Improving a designed nanobody against Coprothermobacter thioredoxin

The target was thioredoxin, a small redox protein, from Coprothermobacter. Its site combined a helix carrying a tryptophan and two arginines with the neighboring loops.

Target sequence: MVEVTAQNFEQEVKSETDKLVLVDFWSEKCEKCMALMPEVEELEKKYADKVKFAKVDAAKDRRFCWSLKVMSLPTFQLYKNGEKVDEITQDVTVDKIEEMINKYL

Starting nanobody: QVQLQESGGGLVQAGGSLRLSCAASGRTFSIEIMGWFRQAPGKEREFVAAVELPDGTTYNADSVKGRFTISRDNAKNTVSLQMNSLKPEDTAVYYCAAETEGDSKGIGTFYWGQGTQVTVSS

Modelled complex:
Amino acid sequence: MVEVTAQNFEQEVKSETDKLVLVDFWSEKCEKCMALMPEVEELEKKYADKVKFAKVDAAKDRRFCWSLKVMSLPTFQLYKNGEKVDEITQDVTVDKIEEMINKYL
Amino acid sequence: QVQLQESGGGLVQAGGSLRLSCAASGRTFSIEIMGWFRQAPGKEREFVAAVELPDGTTYNADSVKGRFTISRDNAKNTVSLQMNSLKPEDTAVYYCAAETEGDSKGIGTFYWGQGTQVTVSS
């Protein structure tokens, strides 16, 4: 997954118009985030030609996460043509992430 | 627990200025970041500005950049939002927010104030 921060968010997420962008907001202290990470990496392989996968370490820049309204973990945001079109933040499973992706392909 | 109290809202003509203030009380030693969100009628609450309390680093939403300035007051747990060149589009309820030091998930707990109305007439 591409590592994204406030500094490259525009380039890596907002400027991507060929693929959907799935943004994984995580921290190393978030047990559910860490348990999901291997499953999300497998999902990345499955959708590599249609979806760009990005990750944000939410503990490193809380102000950036404030600007994206990320207030809990795990959170996944889906972008299409530079605009957020969907988000999952409660009871996150890889199946729900995949379901969300398929809704916007 | 943290309590947040906003003040300074009101009615102002376009092009005018207002200064909002937010005072934190309770377990304030754990607050790492304070800031402002706003919610216009029929819209989602949106980010306005924030300041990190340890080092004073600030940032603003693009929509208010150059017009709004967030600052820490001399009191450790008080922040202000100076709003200049106000537009009718800035009309909203403004909410103070705080996030405490990160814990079991690496991010803290969010707290919200009651909100203060800002109305900008044309």
């Amino acid at each position: 997954m591409v590592e994204v921060t406030a500094q490259n968010f525009e380039q890596e997420v907002k400027s991507e118009t060929d693929k959907l962008v799935l943004v994984d907001f995580w921290s190393e202290k978030c047990e559910k985030c860490m348990a999901l990470m291997p499953e999300v990496e497998e999902l990345e392989k499955k959708y590599a030609d249609k979806v760009k996968f990005a990750k944000v370490d939410a503990a490193k820049d809380r102000r950036f996460c404030w600007s994206l309204k990320v207030m809990s973990l795990p959170t996944f945001q889906l972008y299409k043509n530079g605009e957020k079109v969907d988000e999952i933040t409660q009871d996150v499973t890889v199946d729900k992430i995949e379901e969300m992706i398929n809704k916007y392909l | 627990q943290v309590q947040l109290q906003e003040s300074g809202g009101g009615l102002v003509q376009a092009g005018g200025s207002l200064r909002l203030s937010c005072a934190a009380s309770g377990r304030t030693f754990s607050i790492e970041i304070m800031g402002w969100f706003r919610q216009a009628p029929g819209k989602e609450r949106e980010f306005v500005a924030a300041v990190e309390l340890p080092d004073g680093t600030t940032y603003n939403a693009d929509s208010v950049k150059g017009r709004f300035t967030i600052s820490r007051d001399n009191a450790k747990n008080t922040v202000s939002l100076q709003m200049n060149s106000l537009k009718p589009e800035d009309t909203a309820v403004y909410y103070c927010a705080a996030e405490t030091e990160g814990d079991s998930k690496g991010i803290g707990t969010f707290y919200w104030g009651q909100g203060t109305q800002v109305t900008v007439s044309s």

All structures and effects described here were predicted by a model, not measured, and real binding may differ. Numbering is sequential along each chain and follows no antibody scheme.

At the start, binder Ile33, Phe37, Phe47, Ala50, Ala97, Glu99 and Phe110 surrounded target Trp66. Binder Glu44, Glu52 and Glu99 formed salt bridges with target Lys69, Arg63 and Arg62, respectively.

The first candidate combined G35K in CDR1, where Gly35 grazed target Trp66, with Y59L in CDR2, where Tyr59 rested against target Arg63. In the prediction, the pair probably impaired binding severely. No reliable pose emerged. Lysine may have crowded the tryptophan, although neither substitution was tested alone.

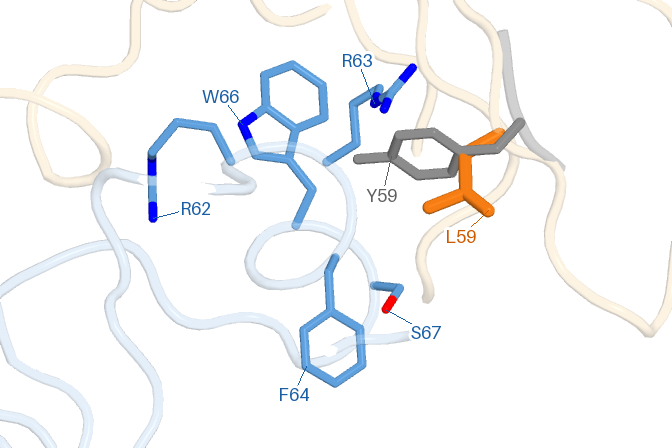
Y59L overlaid on the earlier pose near target Arg63 and Trp66, with the old side chain gray, the new one orange and target residues blue. Only one of the repeated predictions is pictured each time, with dashes for its possible hydrogen bonds; the text goes by what most predictions agree on, which may be fewer bonds.

Next came E101Y in CDR3, where Glu101 had no stable target contact. Following this substitution, the complex showed essentially unchanged predicted binding. Tyrosine found no partner either, and the starting design was retained.

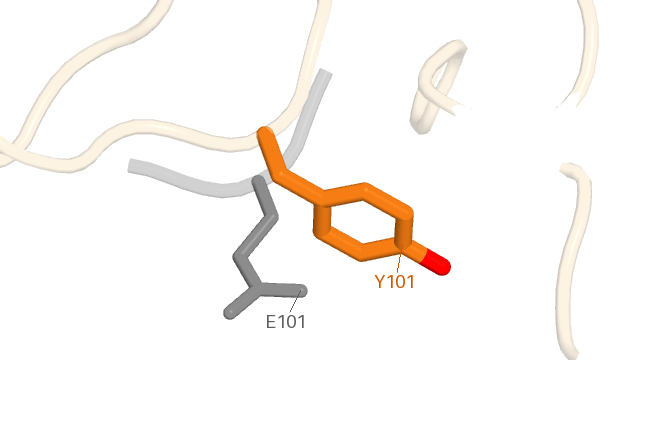
E101Y, with no target residue close enough to draw.

G108T and F110A changed CDR3 together. Gly108 had no lasting contact, while Phe110 lay against target Trp66 and Met71. As far as predicted binding went, the pair was beneficial, and it became the best design so far. The pose shifted: Thr108 hydrogen-bonded to the backbone of target Leu73 through both backbone and side chain, and its backbone also bonded to target Gln90. Ala110 kept only Met71. Binder Glu32 paired with target Arg62, and binder Asn60 and Asp62 engaged target Arg63, while binder Ile33, Lys105 and Ile107 each lost a contact. Removing the ring may have let CDR3 settle along the target loop, but the credit could not be divided.

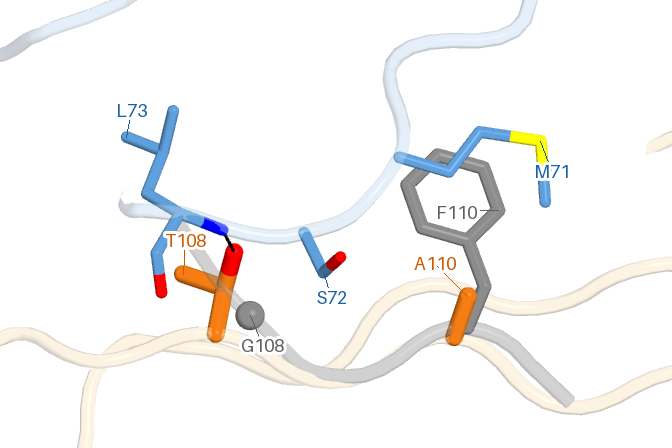
G108T and F110A near target Met71, Ser72 and Leu73, with the old binder overlaid on the new pose.

A97Q and S104R replaced Ala97, which sat against target Trp66 and Met71, and Ser104, which brushed target Glu31. For this variant, the interface was predicted to bind far worse. The binder could not be placed with confidence, perhaps because a long, polar glutamine did not fit the alanine's hydrophobic niche, though arginine could also have contributed.

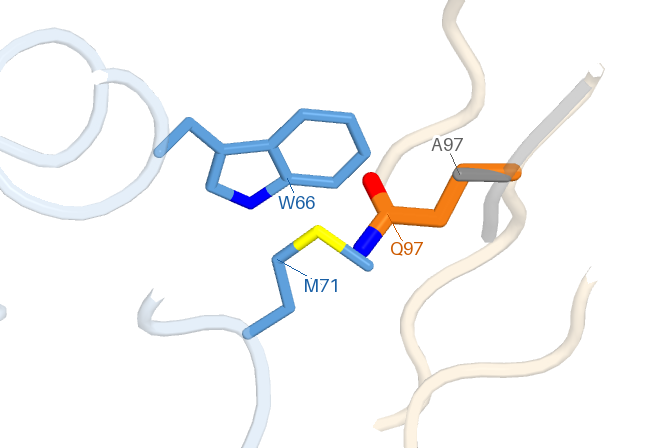
A97Q overlaid on the earlier pose, beside target Trp66 and Met71.

E99Y replaced a CDR3 glutamate that formed a salt bridge with target Arg62, hydrogen-bonded to Trp66 and leaned on Trp66 and Met71. In its presence, modelled binding appeared greatly diminished. There was no dependable pose, plausibly because tyrosine removed the complementary charge and added bulk at the center of the interface.

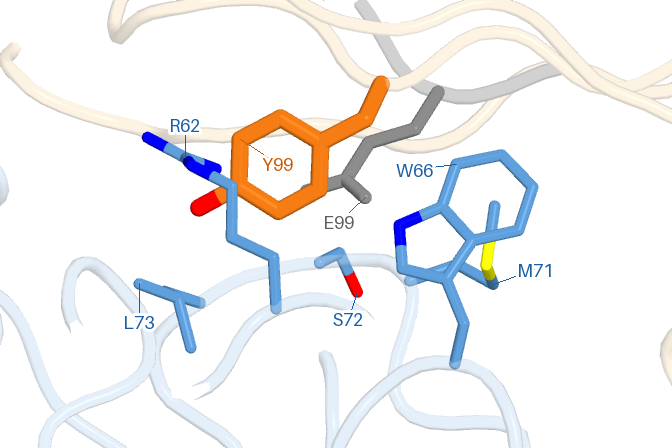
E99Y among target Arg62, Trp66 and Met71.

Next door, A98Y replaced an alanine that only skimmed target Trp66. The change decreased the binder's predicted affinity. Tyrosine made only marginal contact with target Trp66 and Met71. Binder Lys105 gained contact with target Glu31, but binder Ala97 lost Trp66 and Thr108 lost Gln90, suggesting that the ring disturbed its neighbors.

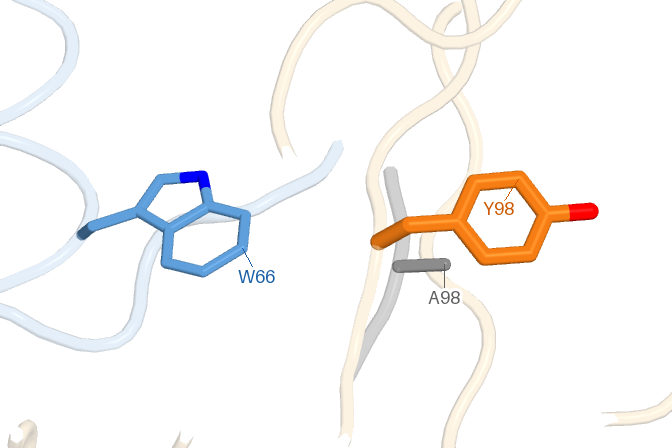
A98Y beside target Trp66.

I107T altered a CDR3 isoleucine that pressed against target Lys32. By the model's account, it probably improved binding greatly, and it was carried forward. Thr107 only brushed target Cys30, Lys32, Leu73 and Pro74, while binder Phe37 and Lys105 gained packing against target Lys69 and Glu31, respectively. A smaller, more polar side chain may have suited this charged edge and let the rest seat better.

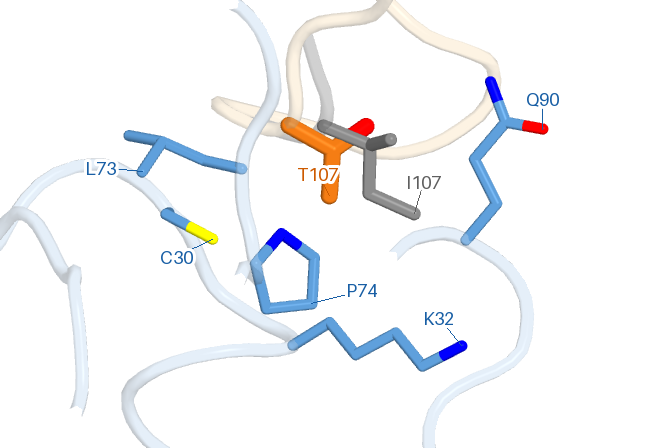
I107T near target Cys30, Lys32, Leu73 and Pro74.

Y59D put an acid in place of the tyrosine lying against target Arg63. Following Y59D, the complex showed impaired predicted binding. Asp59 still touched the arginine but formed no salt bridge. Arg63 exchanged its bonds to binder Asn60 and Asp62 for contacts with Glu52 and Thr57, and binder Phe37 lost target Lys69. The ring may have held the arginine in a more useful position.

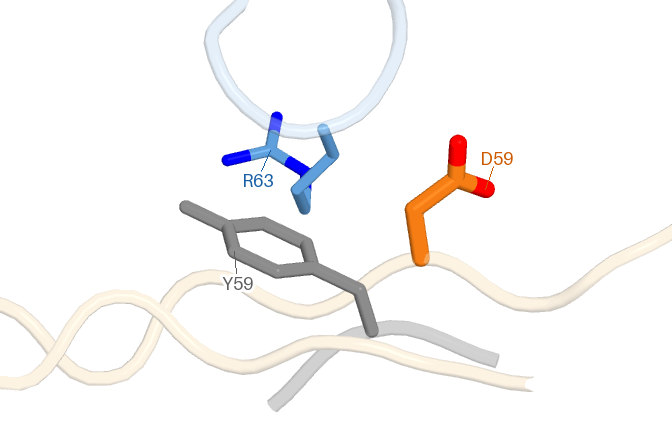
Y59D beside target Arg63.

A98P and T108P replaced Ala98, at the fringe of target Trp66, and Thr108, which hydrogen-bonded to target Leu73. For computed binding, the pair was highly detrimental. No trustworthy pose remained. Proline has neither a backbone NH nor a hydroxyl, so it could have broken the Leu73 pairing, and either proline might have distorted CDR3.

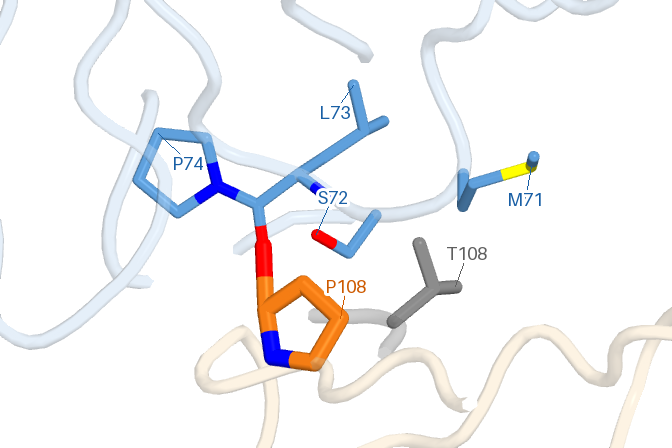
T108P beside target Met71, Ser72, Leu73 and Pro74.

E52Q and G106A changed two lightly engaged residues: Glu52 near target Arg62, and Gly106 near target Ser27, Lys29, Cys30 and Leu73. This variant's interface was expected to bind far worse. Gln52 had no stable contact, whereas Ala106 made backbone hydrogen bonds with target Glu31 and Lys32. However, binder Phe37 lost target Lys69 and Ala97 lost target Met71, so gains at the edge may have come at the core's expense.

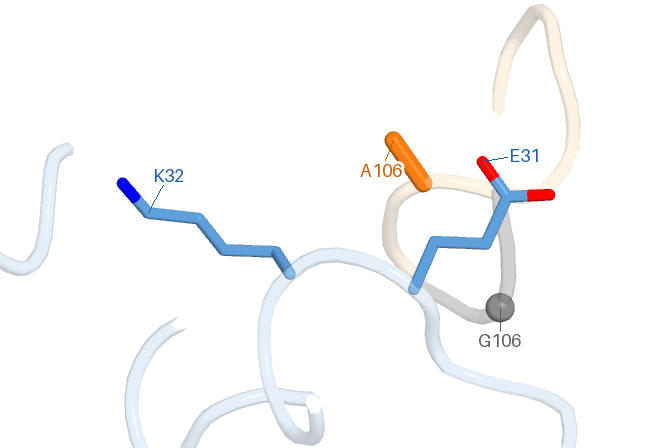
G106A near target Glu31 and Lys32, with the old binder overlaid on the new pose.

I33Y and G106L enlarged CDR1 Ile33, which contacted target Trp66, and the same lightly engaged glycine. With both present, predicted binding appeared sharply diminished. The model found no convincing pose. Crowding at either position was a plausible cause.

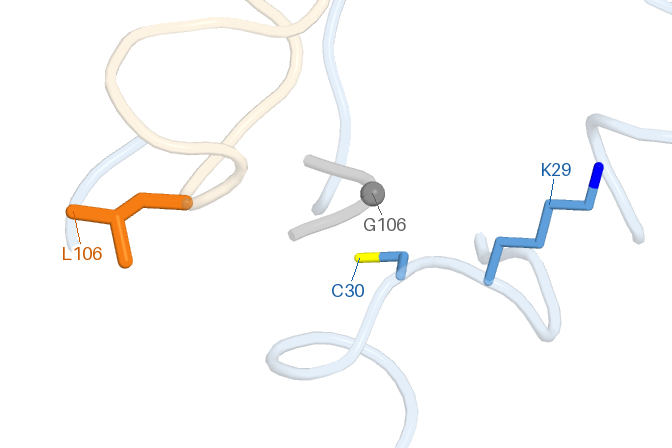
G106L overlaid on the earlier pose, near target Lys29 and Cys30.

Y59D returned alongside T107G, removing the ring on target Arg63 and the threonine near target Cys30, Lys32, Leu73 and Pro74. Together they greatly decreased the binder's computed affinity. Arg63 changed partners as before, and Gly107 grazed only Cys30 and Leu73. Since Y59D alone cost less, glycine probably added harm, perhaps by loosening the loop.

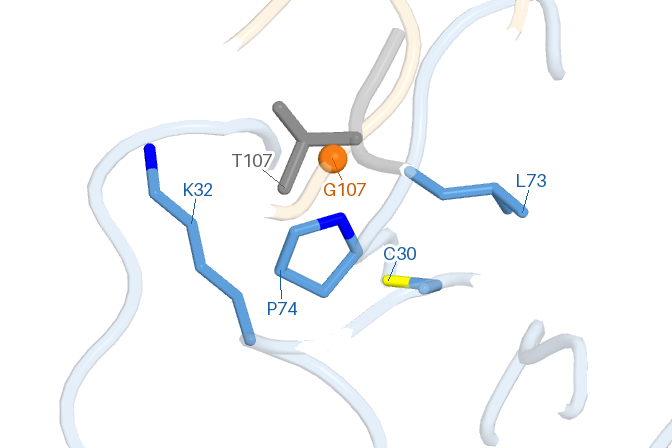
T107G near target Cys30, Lys32, Leu73 and Pro74.

E32L and T109R replaced CDR1 Glu32, salt-bridged to target Arg62, and CDR3 Thr109, hydrogen-bonded to target Gln90. The pair probably improved binding, according to the prediction, and joined the best design so far. Yet Leu32 had no persistent contact, and Arg109 only skimmed target Met71, Ser72 and Gln90. The contacts did not explain the gain.

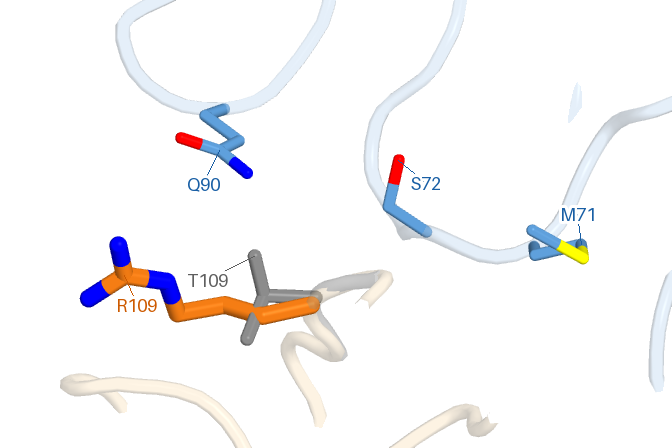
T109R near target Met71, Ser72 and Gln90.

K105R changed a CDR3 lysine that lay against target Glu31 and shared a backbone hydrogen bond with it. Following K105R, the complex showed about the same predicted binding, so lysine stayed. Arginine kept both contacts and added a salt bridge to Glu31, which may have been too exposed to water to matter.

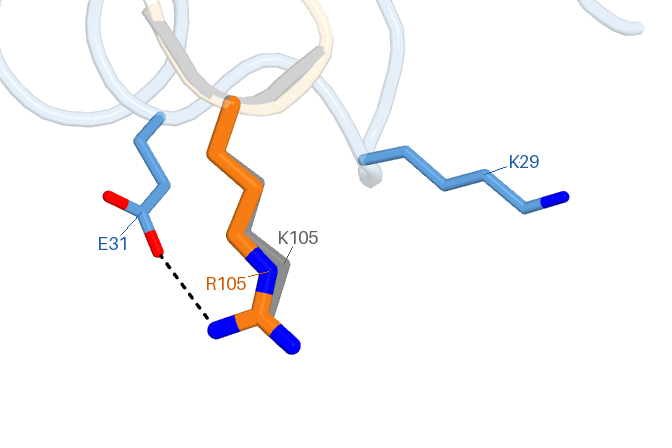
K105R beside target Lys29 and Glu31.

Another candidate paired K105R, beside target Glu31, with T57I in CDR2, where Thr57 had no regular partner. As far as modelled binding went, the combination was roughly neutral and was not kept. Arg105 again formed its salt bridge, while Ile57 apparently had nothing to pack against.

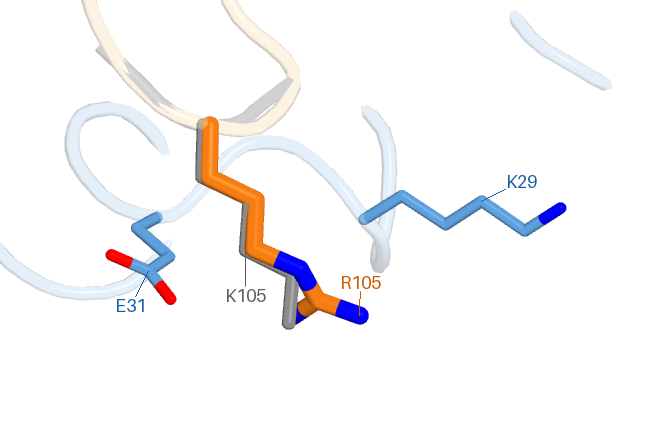
K105R in this candidate, with target Lys29 and Glu31.

I33L was then combined with K105R, with Ile33 now contacting target Arg62 and Trp66 and Lys105 still on target Glu31. For this variant, the interface was predicted to bind much as before, and neither substitution was adopted. Leu33 preserved both contacts, suggesting that a similar aliphatic side chain sufficed. Arg105 formed no salt bridge this time.

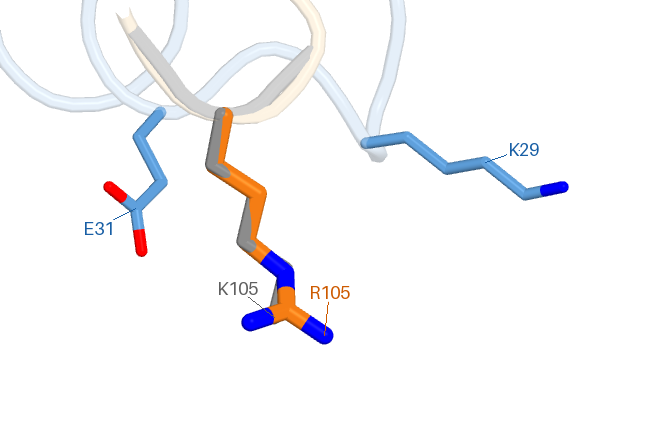
K105R next to target Lys29 and Glu31.

E101Y was tried again on the updated binder, where Glu101 still lacked a steady partner. In its presence, predicted binding now appeared diminished. Tyrosine also stayed clear of the target, so the contacts offered no explanation.

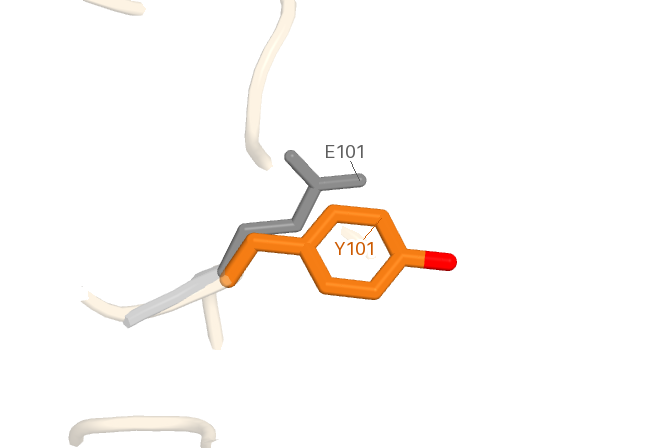
E101Y, without any target residue in drawing range.

G102I and K105R changed Gly102, which had no lasting target contact, and the lysine bonded to target Glu31. These changes decreased the binder's expected affinity. Ile102 packed against target Lys29 and Cys30, binder Gly106 took up backbone bonds with target Glu31 and Lys32, and Arg105 merely grazed Lys32. As K105R alone was neutral, isoleucine probably drove an unfavorable loop rearrangement.

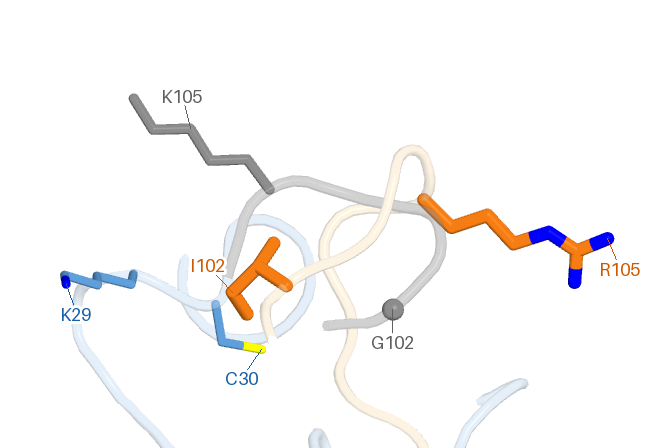
G102I and K105R near target Lys29 and Cys30, with the old binder overlaid on the new pose.

E99D and A110G shortened Glu99, which engaged target Arg62, Trp66 and Met71, and Ala110, which touched Met71. In the model, the pair probably impaired binding severely. Asp99 kept the same kinds of contact, and Gly110 traded its packing for a backbone hydrogen bond to target Ser72. Binder Thr108 gained a bond to the Met71 backbone, but binder Phe37 lost Met71 and Phe47 lost target Ser67. The new hydrogen bonds seemingly could not make up for looser packing.

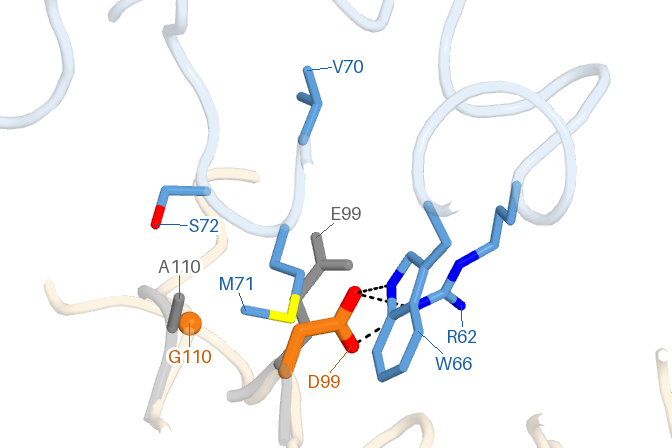
E99D and A110G with target Arg62, Trp66, Met71 and Ser72.

The best design overall carried E32L, I107T, G108T, T109R and F110A. It had a confidently modelled interface and was predicted to bind far better than the starting nanobody.

Final sequence: QVQLQESGGGLVQAGGSLRLSCAASGRTFSILIMGWFRQAPGKEREFVAAVELPDGTTYNADSVKGRFTISRDNAKNTVSLQMNSLKPEDTAVYYCAAETEGDSKGTTRAYWGQGTQVTVSS

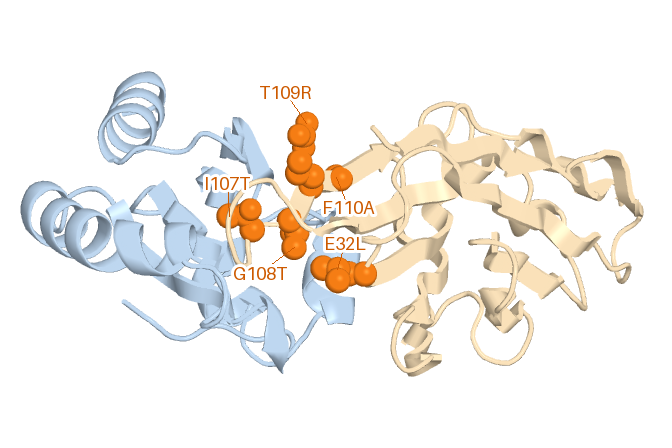
The final complex, with the target pale blue, the binder pale orange and side chains that differ from the start as orange spheres.

Overall, the predictions favored a snug hydrophobic surface around target Trp66 and Met71, built from binder Phe37, Phe47 and Trp112, isoleucine or leucine at 33, and small alanines at 50, 97 and 110. Binder Glu99, Asp62 and Glu44 supplied acidic partners for target Arg62, Arg63 and Lys69, respectively, while the binder's Tyr59 ring lay against both arginines. In CDR3, the preferred arrangement had threonine over isoleucine at 107, Thr108 bonded to the backbone of target Leu73, and lysine or arginine at 105 beside target Glu31.

The predictions argued against tyrosine at binder positions 98 and 99 and aspartate at 59, and tyrosine at 101 never helped. With less certainty, because they came in pairs, they also disfavored larger residues at 35, 97, 102 and 106, prolines at 98 and 108, glycine at 107 or 110, and a shorter acid at 99. Extra contacts at the rim did not pay off when packing around target Trp66 and Met71 was lost.